An aspartate on a surface loop, hydrogen-bonded to the antibody's VH domain, is the landmark of this site on a PemK/MazF family toxin from a type II toxin-antitoxin system. All structures and binding effects described here are computed predictions, not laboratory measurements.

Target sequence: MAEFVGGDVVVVPFPFTDLQSSKRRPAVVLATFARVDLLICQITSRSESHPTAVTIGMDDFIRGGIDRPSVALPHRLVTVHEAVILRSAGTLTPSKLAELVERVCAVIRAGGDA

Starting antibody Fv: VH: EVQLVESGGGLVQPGKSLKLSCEASGFTFSHYNMHWVRQAPGRGLESVAYINADGSTKKYADAVKGRFTVSRDNAKNLLFLQMNILKSEDTAMYYCARMDSRHRYWGQGTMVTVSS VL: DIQMTQSPSSLPASLGDRVTINCQASQDISKWFNWYQQKPGKAPKLLIYYADKLADGVPSRFSGSGSGRDSSFTISSLESEDIGSYYCQQSDERLSTFGPGTKLEIK

This is the structural model for those sequences.
Amino acid sequence: MAEFVGGDVVVVPFPFTDLQSSKRRPAVVLATFARVDLLICQITSRSESHPTAVTIGMDDFIRGGIDRPSVALPHRLVTVHEAVILRSAGTLTPSKLAELVERVCAVIRAGGDA
Amino acid sequence: EVQLVESGGGLVQPGKSLKLSCEASGFTFSHYNMHWVRQAPGRGLESVAYINADGSTKKYADAVKGRFTVSRDNAKNLLFLQMNILKSEDTAMYYCARMDSRHRYWGQGTMVTVSS
Amino acid sequence: DIQMTQSPSSLPASLGDRVTINCQASQDISKWFNWYQQKPGKAPKLLIYYADKLADGVPSRFSGSGSGRDSSFTISSLESEDIGSYYCQQSDERLSTFGPGTKLEIK
């Protein structure tokens, strides 16, 4: 059983709380707590015009990847138990993880988009 | 401080081979996918080859499939392009590049001229 | 390979003009359009990524838009340093492809 760390991209059920859902979504692990709780950030392949979206391109992985380039949504955060993780898809470059973390922090500090 | 330095270009006759190198510094080379991009004199940019960070996945433009091979040596921070069966249309400046989502790093290029 | 086209191929314009360059992809690539400026003898410089996001250090007079198969690149008020060639690029696949370029000339 692999330990998950910040920068890992994982596949989870969607919605995150519905383990019986057939829908799957990638997410970025932002932080781990006590080795079992993961703070994750939703990734979507949809063309979203959300101003805070962070691109996850095909060149943003040090290993693995996802099927298509996508965006992470810095406001779509949840903490899940690692047992929710269906599989690992890859790991982001350190520079992309840092960019996403900074954008998440910025959204929180601003209280929204502005 | 990211630096990419290409070498190995020159004048070569059609049908012959040439191997280009790119030396990377200022970043952890083994963490990044790499690209070869060329530009014929007075012409536009053309992607040639892609290789992922660990070298397990390679992609080539249709124009060079079967003739060019991209490879990397992550221990030595080197990217390579083996060019076989060279044609006059392969004449171009060849750049190695790192293309993160919003960052682009290019070398100075190395010129390859294929002429009889 | 995803084919990219651009129009116009050459664009004479005056200082202060609003300039627009168009790009089309051979298939739906969502917002995975990037725009580059290249000066003679220099490496290309990324200006716009993800169709409408400005790269670091790029002046706000540059902008982009589009999704699907079409993207547009705009300079709101042309300056003399904007002379050069402009390329669109798709980044929807591992091997990217570039448009043929647009040469921007100051009249």
């Amino acid at each position: 059983m692999a330990e998950f760390v910040g920068g890992d991209v994982v596949v989870v059920p969607f919605p995150f709380t519905d383990l019986q859902s057939s829908k799957r979504r990638p997410a970025v692990v932002l932080a781990t707590f006590a080795r079992v709780d993961l703070l994750i950030c939703q990734i979507t392949s949809r063309s979203e015009s959300h101003p805070t979206a962070v691109t996850i391109g095909m060149d943003d992985f040090i290993r693995g990847g996802i099927d298509r380039p996508s965006v992470a949504l810095p406001h779509r955060l949840v903490t899940v138990h690692e047992a929710v993780i269906l599989r690992s898809a890859g790991t982001l470059t350190p520079s992309k993880l840092a960019e996403l973390v900074e954008r998440v922090c910025a959204v929180i500090r601003a209280g929204g988009d502005a | 401080e990211v630096q990419l330095v290409e070498s190995g270009g020159g004048l070569v006759q059609p049908g012959k081979s040439l191997k280009l190198s790119c030396e990377a510094s200022g970043f952890t080379f083994s963490h990044y996918n790499m690209h070869w991009v060329r530009q014929a004199p007075g012409r536009g940019l053309e992607s040639v080859a892609y290789i992922n960070a660990d070298g397990s996945t390679k992609k080539y433009a249709d124009a060079v499939k079967g003739r060019f091979t991209v490879s990397r040596d992550n221990a030595k921070n080197l990217l390579f392009l083996q060019m076989n069966i060279l044609k006059s249309e392969d004449t171009a400046m060849y750049y190695c590049a790192r293309m993160d989502s919003r960052h682009r790093y290019w070398g100075q290029g190395t010129m390859v001229t294929v002429s009889s | 390979d995803i084919q990219m086209t651009q129009s116009p191929s050459s664009l004479p314009a005056s200082l202060g003009d609003r300039v627009t360059i168009n790009c089309q992809a051979s298939q739906d690539i969502s917002k995975w359009f990037n725009w580059y400026q290249q000066k003679p003898g220099k490496a290309p410089k990324l200006l716009i990524y993800y169709a409408d996001k400005l790269a670091d250090g790029v002046p706000s007079r540059f902008s982009g838009s589009g999704s699907g198969r079409d993207s547009s690149f705009t300079i709101s008020s042309l300056e003399s340093e904007d002379i050069g060639s402009y390329y669109c690029q798709q980044s929807d696949e591992r091997l990217s492809t570039f448009g043929p370029g647009t040469k921007l000339e100051i009249k």

Numbering is sequential along each chain. Binder residues carry a VH or VL label, and the rest, including that aspartate, Asp59, belong to the target. Each round edits the current lead, initially the starting Fv.

## Round 1: VH Tyr32 to Gln

Changing VH Tyr32 to Gln yields a far looser predicted binder. In CDR-H1, the tyrosine rests against Thr93. With glutamine, no reliable bound arrangement emerges, so a need for the ring's packing can only be inferred. Tyrosine stays.

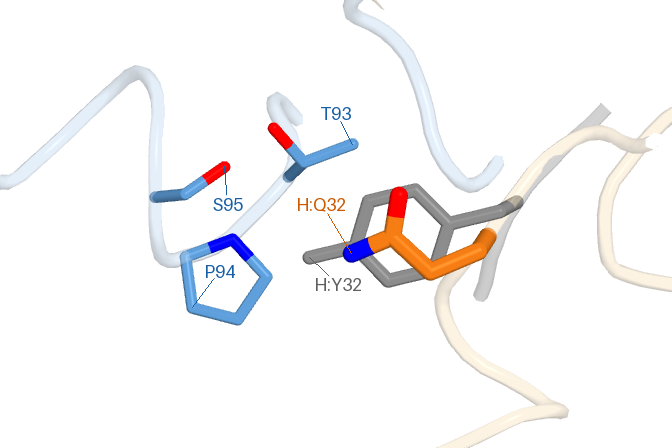
VH Tyr32 to Gln beside Thr93, Pro94 and Ser95, with the old side chain gray, the new one orange and target residues blue. These views use one predicted model apiece and draw its polar contacts as dashes; the text follows the consensus of the predictions, so the two can differ.

## Round 2: VH Asp100 to Asn

After the edit of VH Asp100 to Asn, the binder is predicted to hold the target far more loosely than the current lead does. Both side chains, in CDR-H3, only graze Asp59, Asp60 and Ser95. Elsewhere, VH Ala53 loses contact with Ile62, but the contacts hardly explain so large a drop. The edit is discarded.

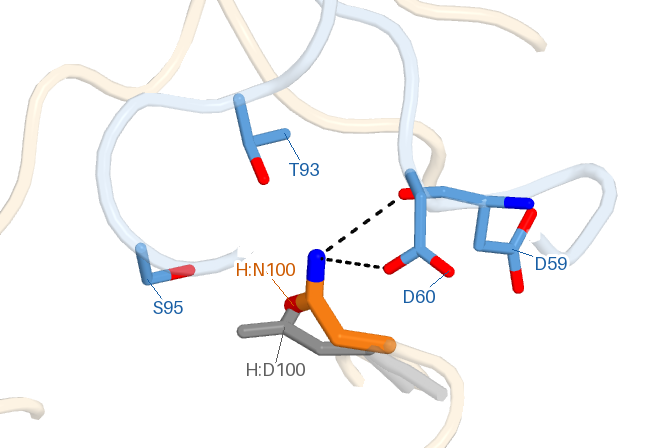
VH Asp100 to Asn, with target Asp59, Asp60, Thr93 and Ser95.

## Round 3: VH Tyr50 to His

In predicted binding, the VH Tyr50 to His variant is improved. The CDR-H2 tyrosine scarcely meets Asp59, whereas histidine hydrogen-bonds to it, joining VH Asn33 and VH His35. The smaller ring probably places a donor where the carboxylate can use it. This variant becomes the current lead.

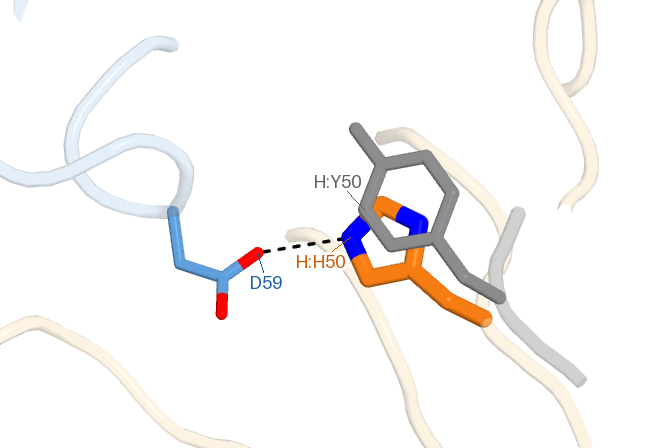
VH Tyr50 to His, with target Asp59.

## Round 4: VL Asp92 to Tyr

The VL Asp92 to Tyr variant outperforms the current lead in modelled binding. This CDR-L3 aspartate forms a salt bridge with Arg68 in the starting design, but in the current lead it merely brushes Met58 and Pro69. Tyrosine hydrogen-bonds to Arg68 and lies against Pro69, suggesting that a ring with a polar tip suits both neighbors. The edit is carried forward.

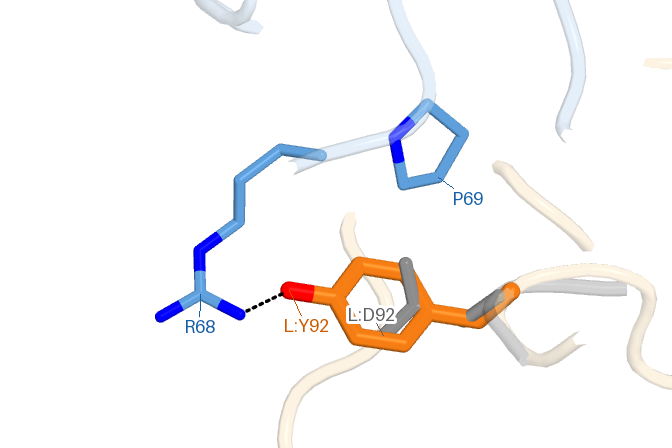
VL Asp92 to Tyr, with target Arg68 and Pro69.

## Round 5: VL Asp52 to Leu

Relative to the current lead, VL Asp52 to Leu leaves the predicted interaction about as strong. In CDR-L2, leucine settles against Ser49, which aspartate only skims. VL Lys31 also gains packing against Glu48 and Ser49, and VL Lys53 against Thr55. Added contact does not guarantee a benefit, and the edit is not kept.

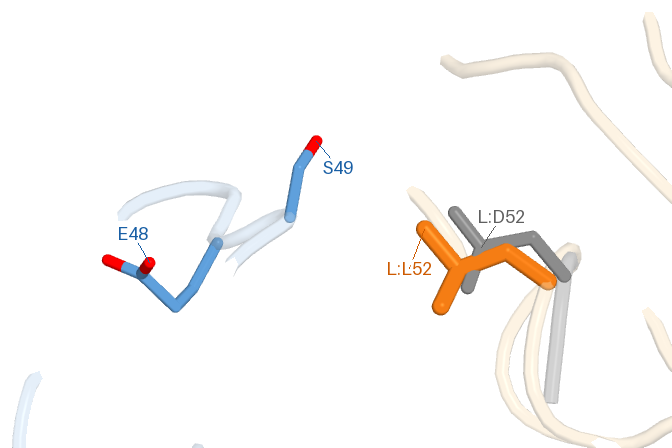
VL Asp52 to Leu, with target Glu48 and Ser49.

## Round 6: VH Tyr32 to Leu

VH Tyr32 to Leu, applied to the current lead, yields a looser predicted binder. Tyrosine now lies against both Thr93 and Ser95, while leucine reaches only Thr93, and VH Ser101 loses its hydrogen bond to the Thr55 backbone. Together with glutamine's result, this suggests that hydrophobic bulk only partly replaces a broad ring. Tyrosine is retained.

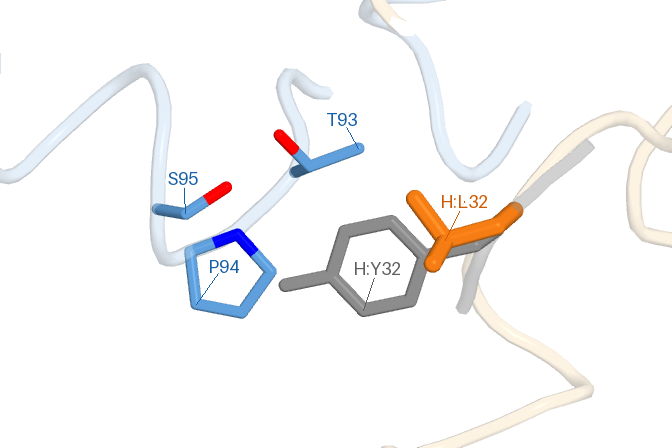
VH Tyr32 to Leu, with target Thr93, Pro94 and Ser95.

## Round 7: VL Tyr49 to Lys

After VL Tyr49 to Lys, the binder is expected to grip the target much more loosely. This framework tyrosine presses on Thr55, whereas lysine finds no stable partner. The binder shifts, gaining some contacts but losing CDR-H1 packing against Asp59, Ile62 and Thr93. A flexible, charged chain seems unable to brace the interface as the ring does, and the edit is dropped.

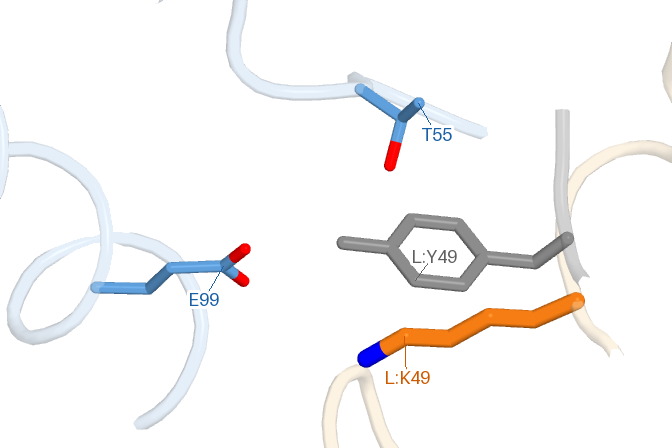
VL Tyr49 to Lys, with target Thr55 and Glu99.

## Round 8: VH Ala53 to Met

Computed binding is impaired in the VH Ala53 to Met variant. The CDR-H2 alanine touches Ile62, and methionine extends that contact to Phe61 and Arg63. However, VH His31 loses Pro94 and VH Ser101 loses its bond to the Thr55 backbone. The extra bulk may nudge other loops out of place, so alanine stays.

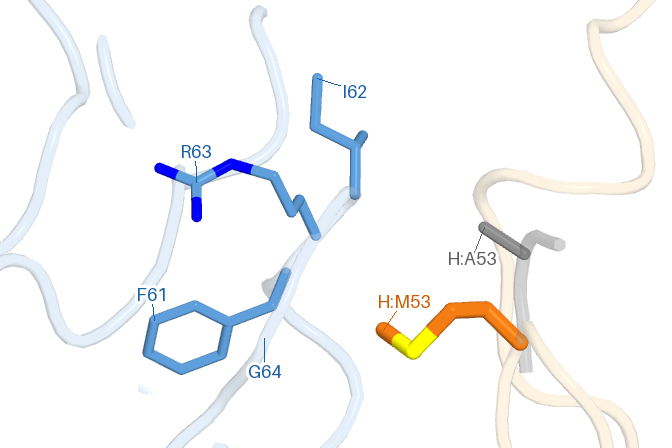
VH Ala53 to Met, with target Phe61, Ile62, Arg63 and Gly64.

## Round 9: VH Asp100 to Tyr

The VH Asp100 to Tyr variant falls far short of the current lead in predicted binding. The aspartate now hydrogen-bonds to Ser95, despite sitting near the like-charged Asp60. Tyrosine gives no dependable model of the complex. Since asparagine also fares poorly, the carboxylate itself may matter, perhaps by shaping CDR-H3. Aspartate remains.

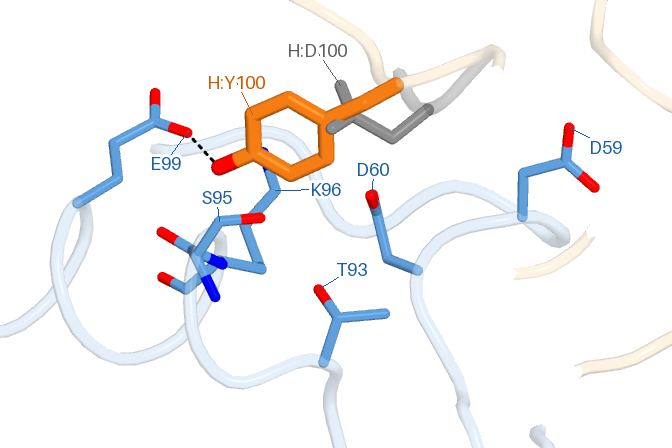
VH Asp100 to Tyr, with target residues including Asp59, Asp60 and Ser95.

## Round 10: VH Ser101 to Asn

Relative to the current lead, VH Ser101 to Asn makes the modelled interaction weaker. This CDR-H3 serine hydrogen-bonds to Asp60, Lys96 and both the side chain and backbone of Thr55. Asparagine keeps Lys96 and adds Glu99, but gives up Thr55 and holds Asp60 only through its own backbone. A compact hydroxyl apparently fits this polar junction better, and serine is kept.

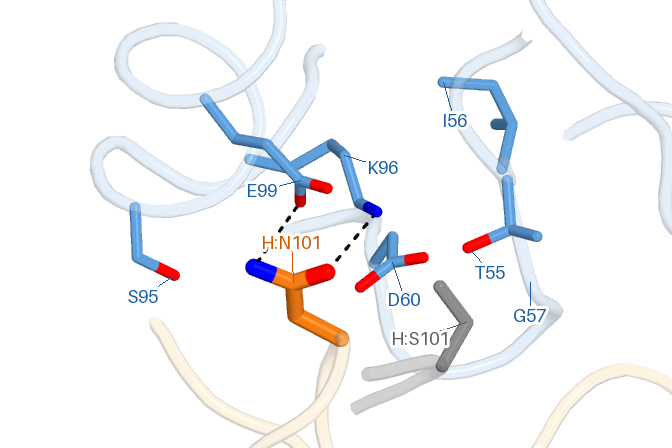
VH Ser101 to Asn, with target residues including Thr55, Asp60, Lys96 and Glu99.

## Round 11: VL Trp32 to Met

Applying VL Trp32 to Met yields a binder predicted to be much looser. The CDR-L1 tryptophan spreads across Thr55, Gly57, Pro69 and Ser70, of which methionine retains only Pro69. VH contacts with Asp59 and Thr55 also suffer. A slender chain probably cannot cover the surface that a flat indole does. The edit is set aside.

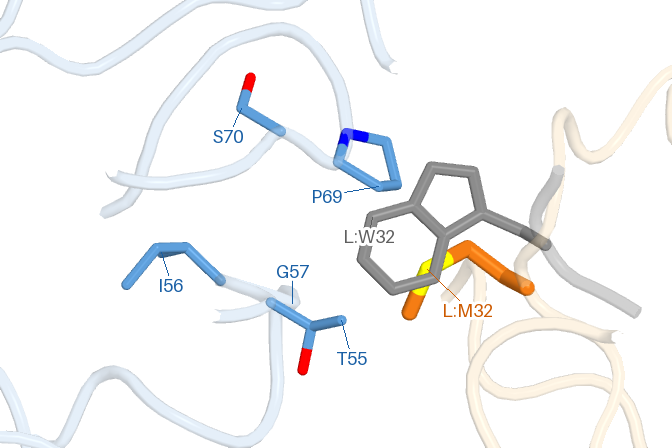
VL Trp32 to Met, with target Thr55, Ile56, Gly57, Pro69 and Ser70.

## Round 12: VL Glu93 to Leu

After VL Glu93 to Leu, the binder is predicted to hold on about as tightly as the current lead. The CDR-L3 glutamate has only a glancing contact with Met58, and leucine makes no lasting contact, so this side chain probably contributes little. The current lead stands.

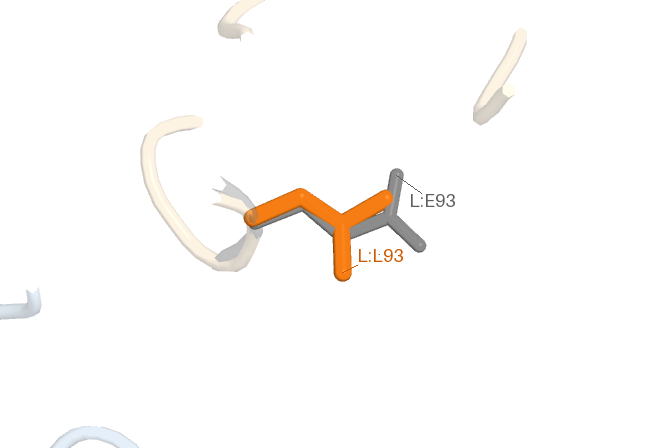
VL Glu93 to Leu, with no target residue near enough to be drawn.

## Round 13: VL Tyr49 to Val

Predicted binding is severely impaired in the VL Tyr49 to Val variant. Valine loses the ring's contact with Thr55, and VH Ser101 loses its hydrogen bonds to the same residue. Neither a short hydrophobe nor the longer lysine substitutes, which points to the ring's shape and reach. Tyrosine stays.

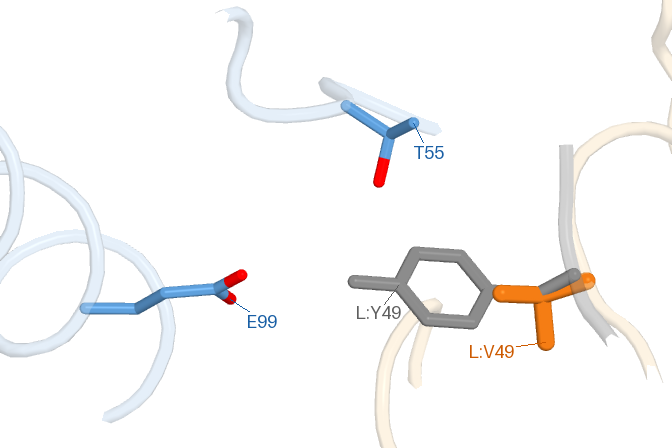
VL Tyr49 to Val, with target Thr55 and Glu99.

## Round 14: VL Tyr50 to Gln

The VL Tyr50 to Gln variant greatly underperforms the current lead in computed binding. In CDR-L2, tyrosine covers the strand residues Thr55 and Val71. Glutamine plausibly offers too little nonpolar surface, although its complex is too uncertain to read contacts from. The edit is discarded.

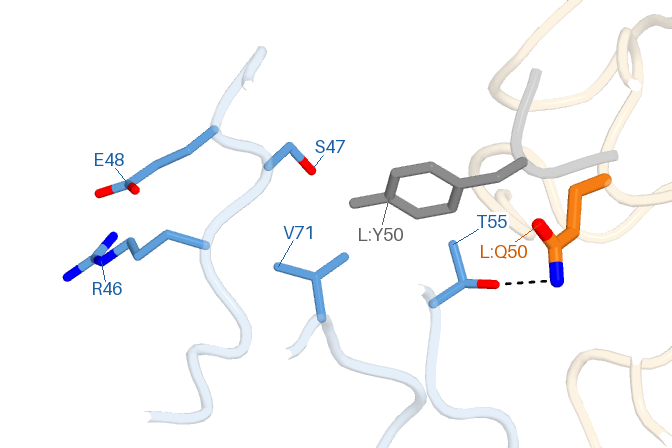
VL Tyr50 to Gln, with target residues including Thr55 and Val71.

## Round 15: VH Asn33 to Ser

Compared with the current lead, VH Asn33 to Ser weakens the predicted interaction. The CDR-H1 asparagine both hydrogen-bonds to Asp59 and nestles against it. Serine keeps only the bond, and although VH His35 gains packing on Asp59, VH Ser101 loses the Thr55 backbone. Asparagine's extra length seems to matter, and it is retained.

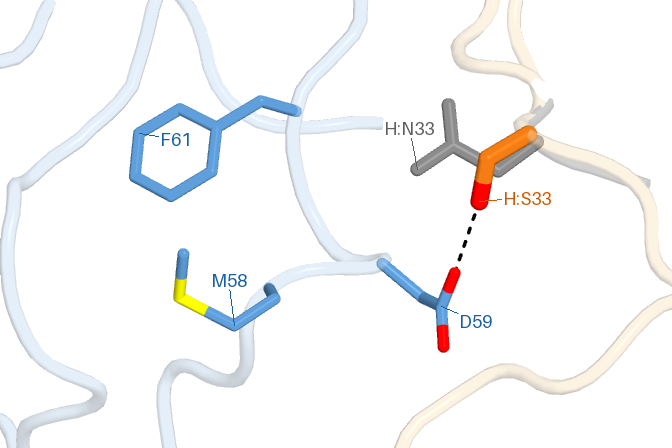
VH Asn33 to Ser, with target Met58, Asp59 and Phe61.

## What this target wants

The best design carries VH Tyr50 to His and VL Asp92 to Tyr. It is predicted to bind far better than the starting Fv, with a confidently modelled interface.

Final sequence: VH: EVQLVESGGGLVQPGKSLKLSCEASGFTFSHYNMHWVRQAPGRGLESVAHINADGSTKKYADAVKGRFTVSRDNAKNLLFLQMNILKSEDTAMYYCARMDSRHRYWGQGTMVTVSS VL: DIQMTQSPSSLPASLGDRVTINCQASQDISKWFNWYQQKPGKAPKLLIYYADKLADGVPSRFSGSGSGRDSSFTISSLESEDIGSYYCQQSYERLSTFGPGTKLEIK

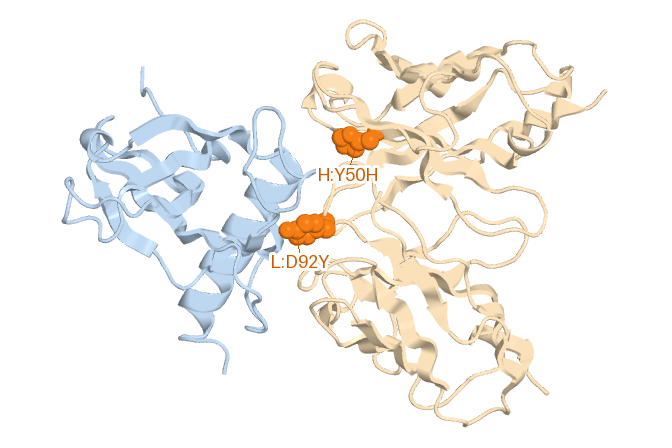
The whole final complex, with the target pale blue, the binder pale orange and side chains that differ from the start as orange spheres.

The predictions favor surrounding Asp59 with hydrogen-bond donors: VH Asn33, VH His35 and VH His50. In CDR-H3, they favor the small hydroxyl of VH Ser101 among Thr55, Asp60 and Lys96, and they favor keeping VH Asp100 despite its acidic neighbor on the target.

Around this polar center, they favor aromatic rings. VL Trp32, VL Tyr49 and VL Tyr50 enclose Thr55, VH Tyr32 covers Thr93 and Ser95, and VL Tyr92 engages Arg68 and Pro69.

The predictions argue against trading the rings at Thr55 or Thr93 for nonaromatic chains, enlarging VH Ala53 or VH Ser101, and shortening VH Asn33. Leucine at the peripheral VL positions 52 and 93 brings no clear predicted gain. The favored edits turn a marginal contact into a hydrogen bond with a charged target residue while preserving the surrounding aromatic packing.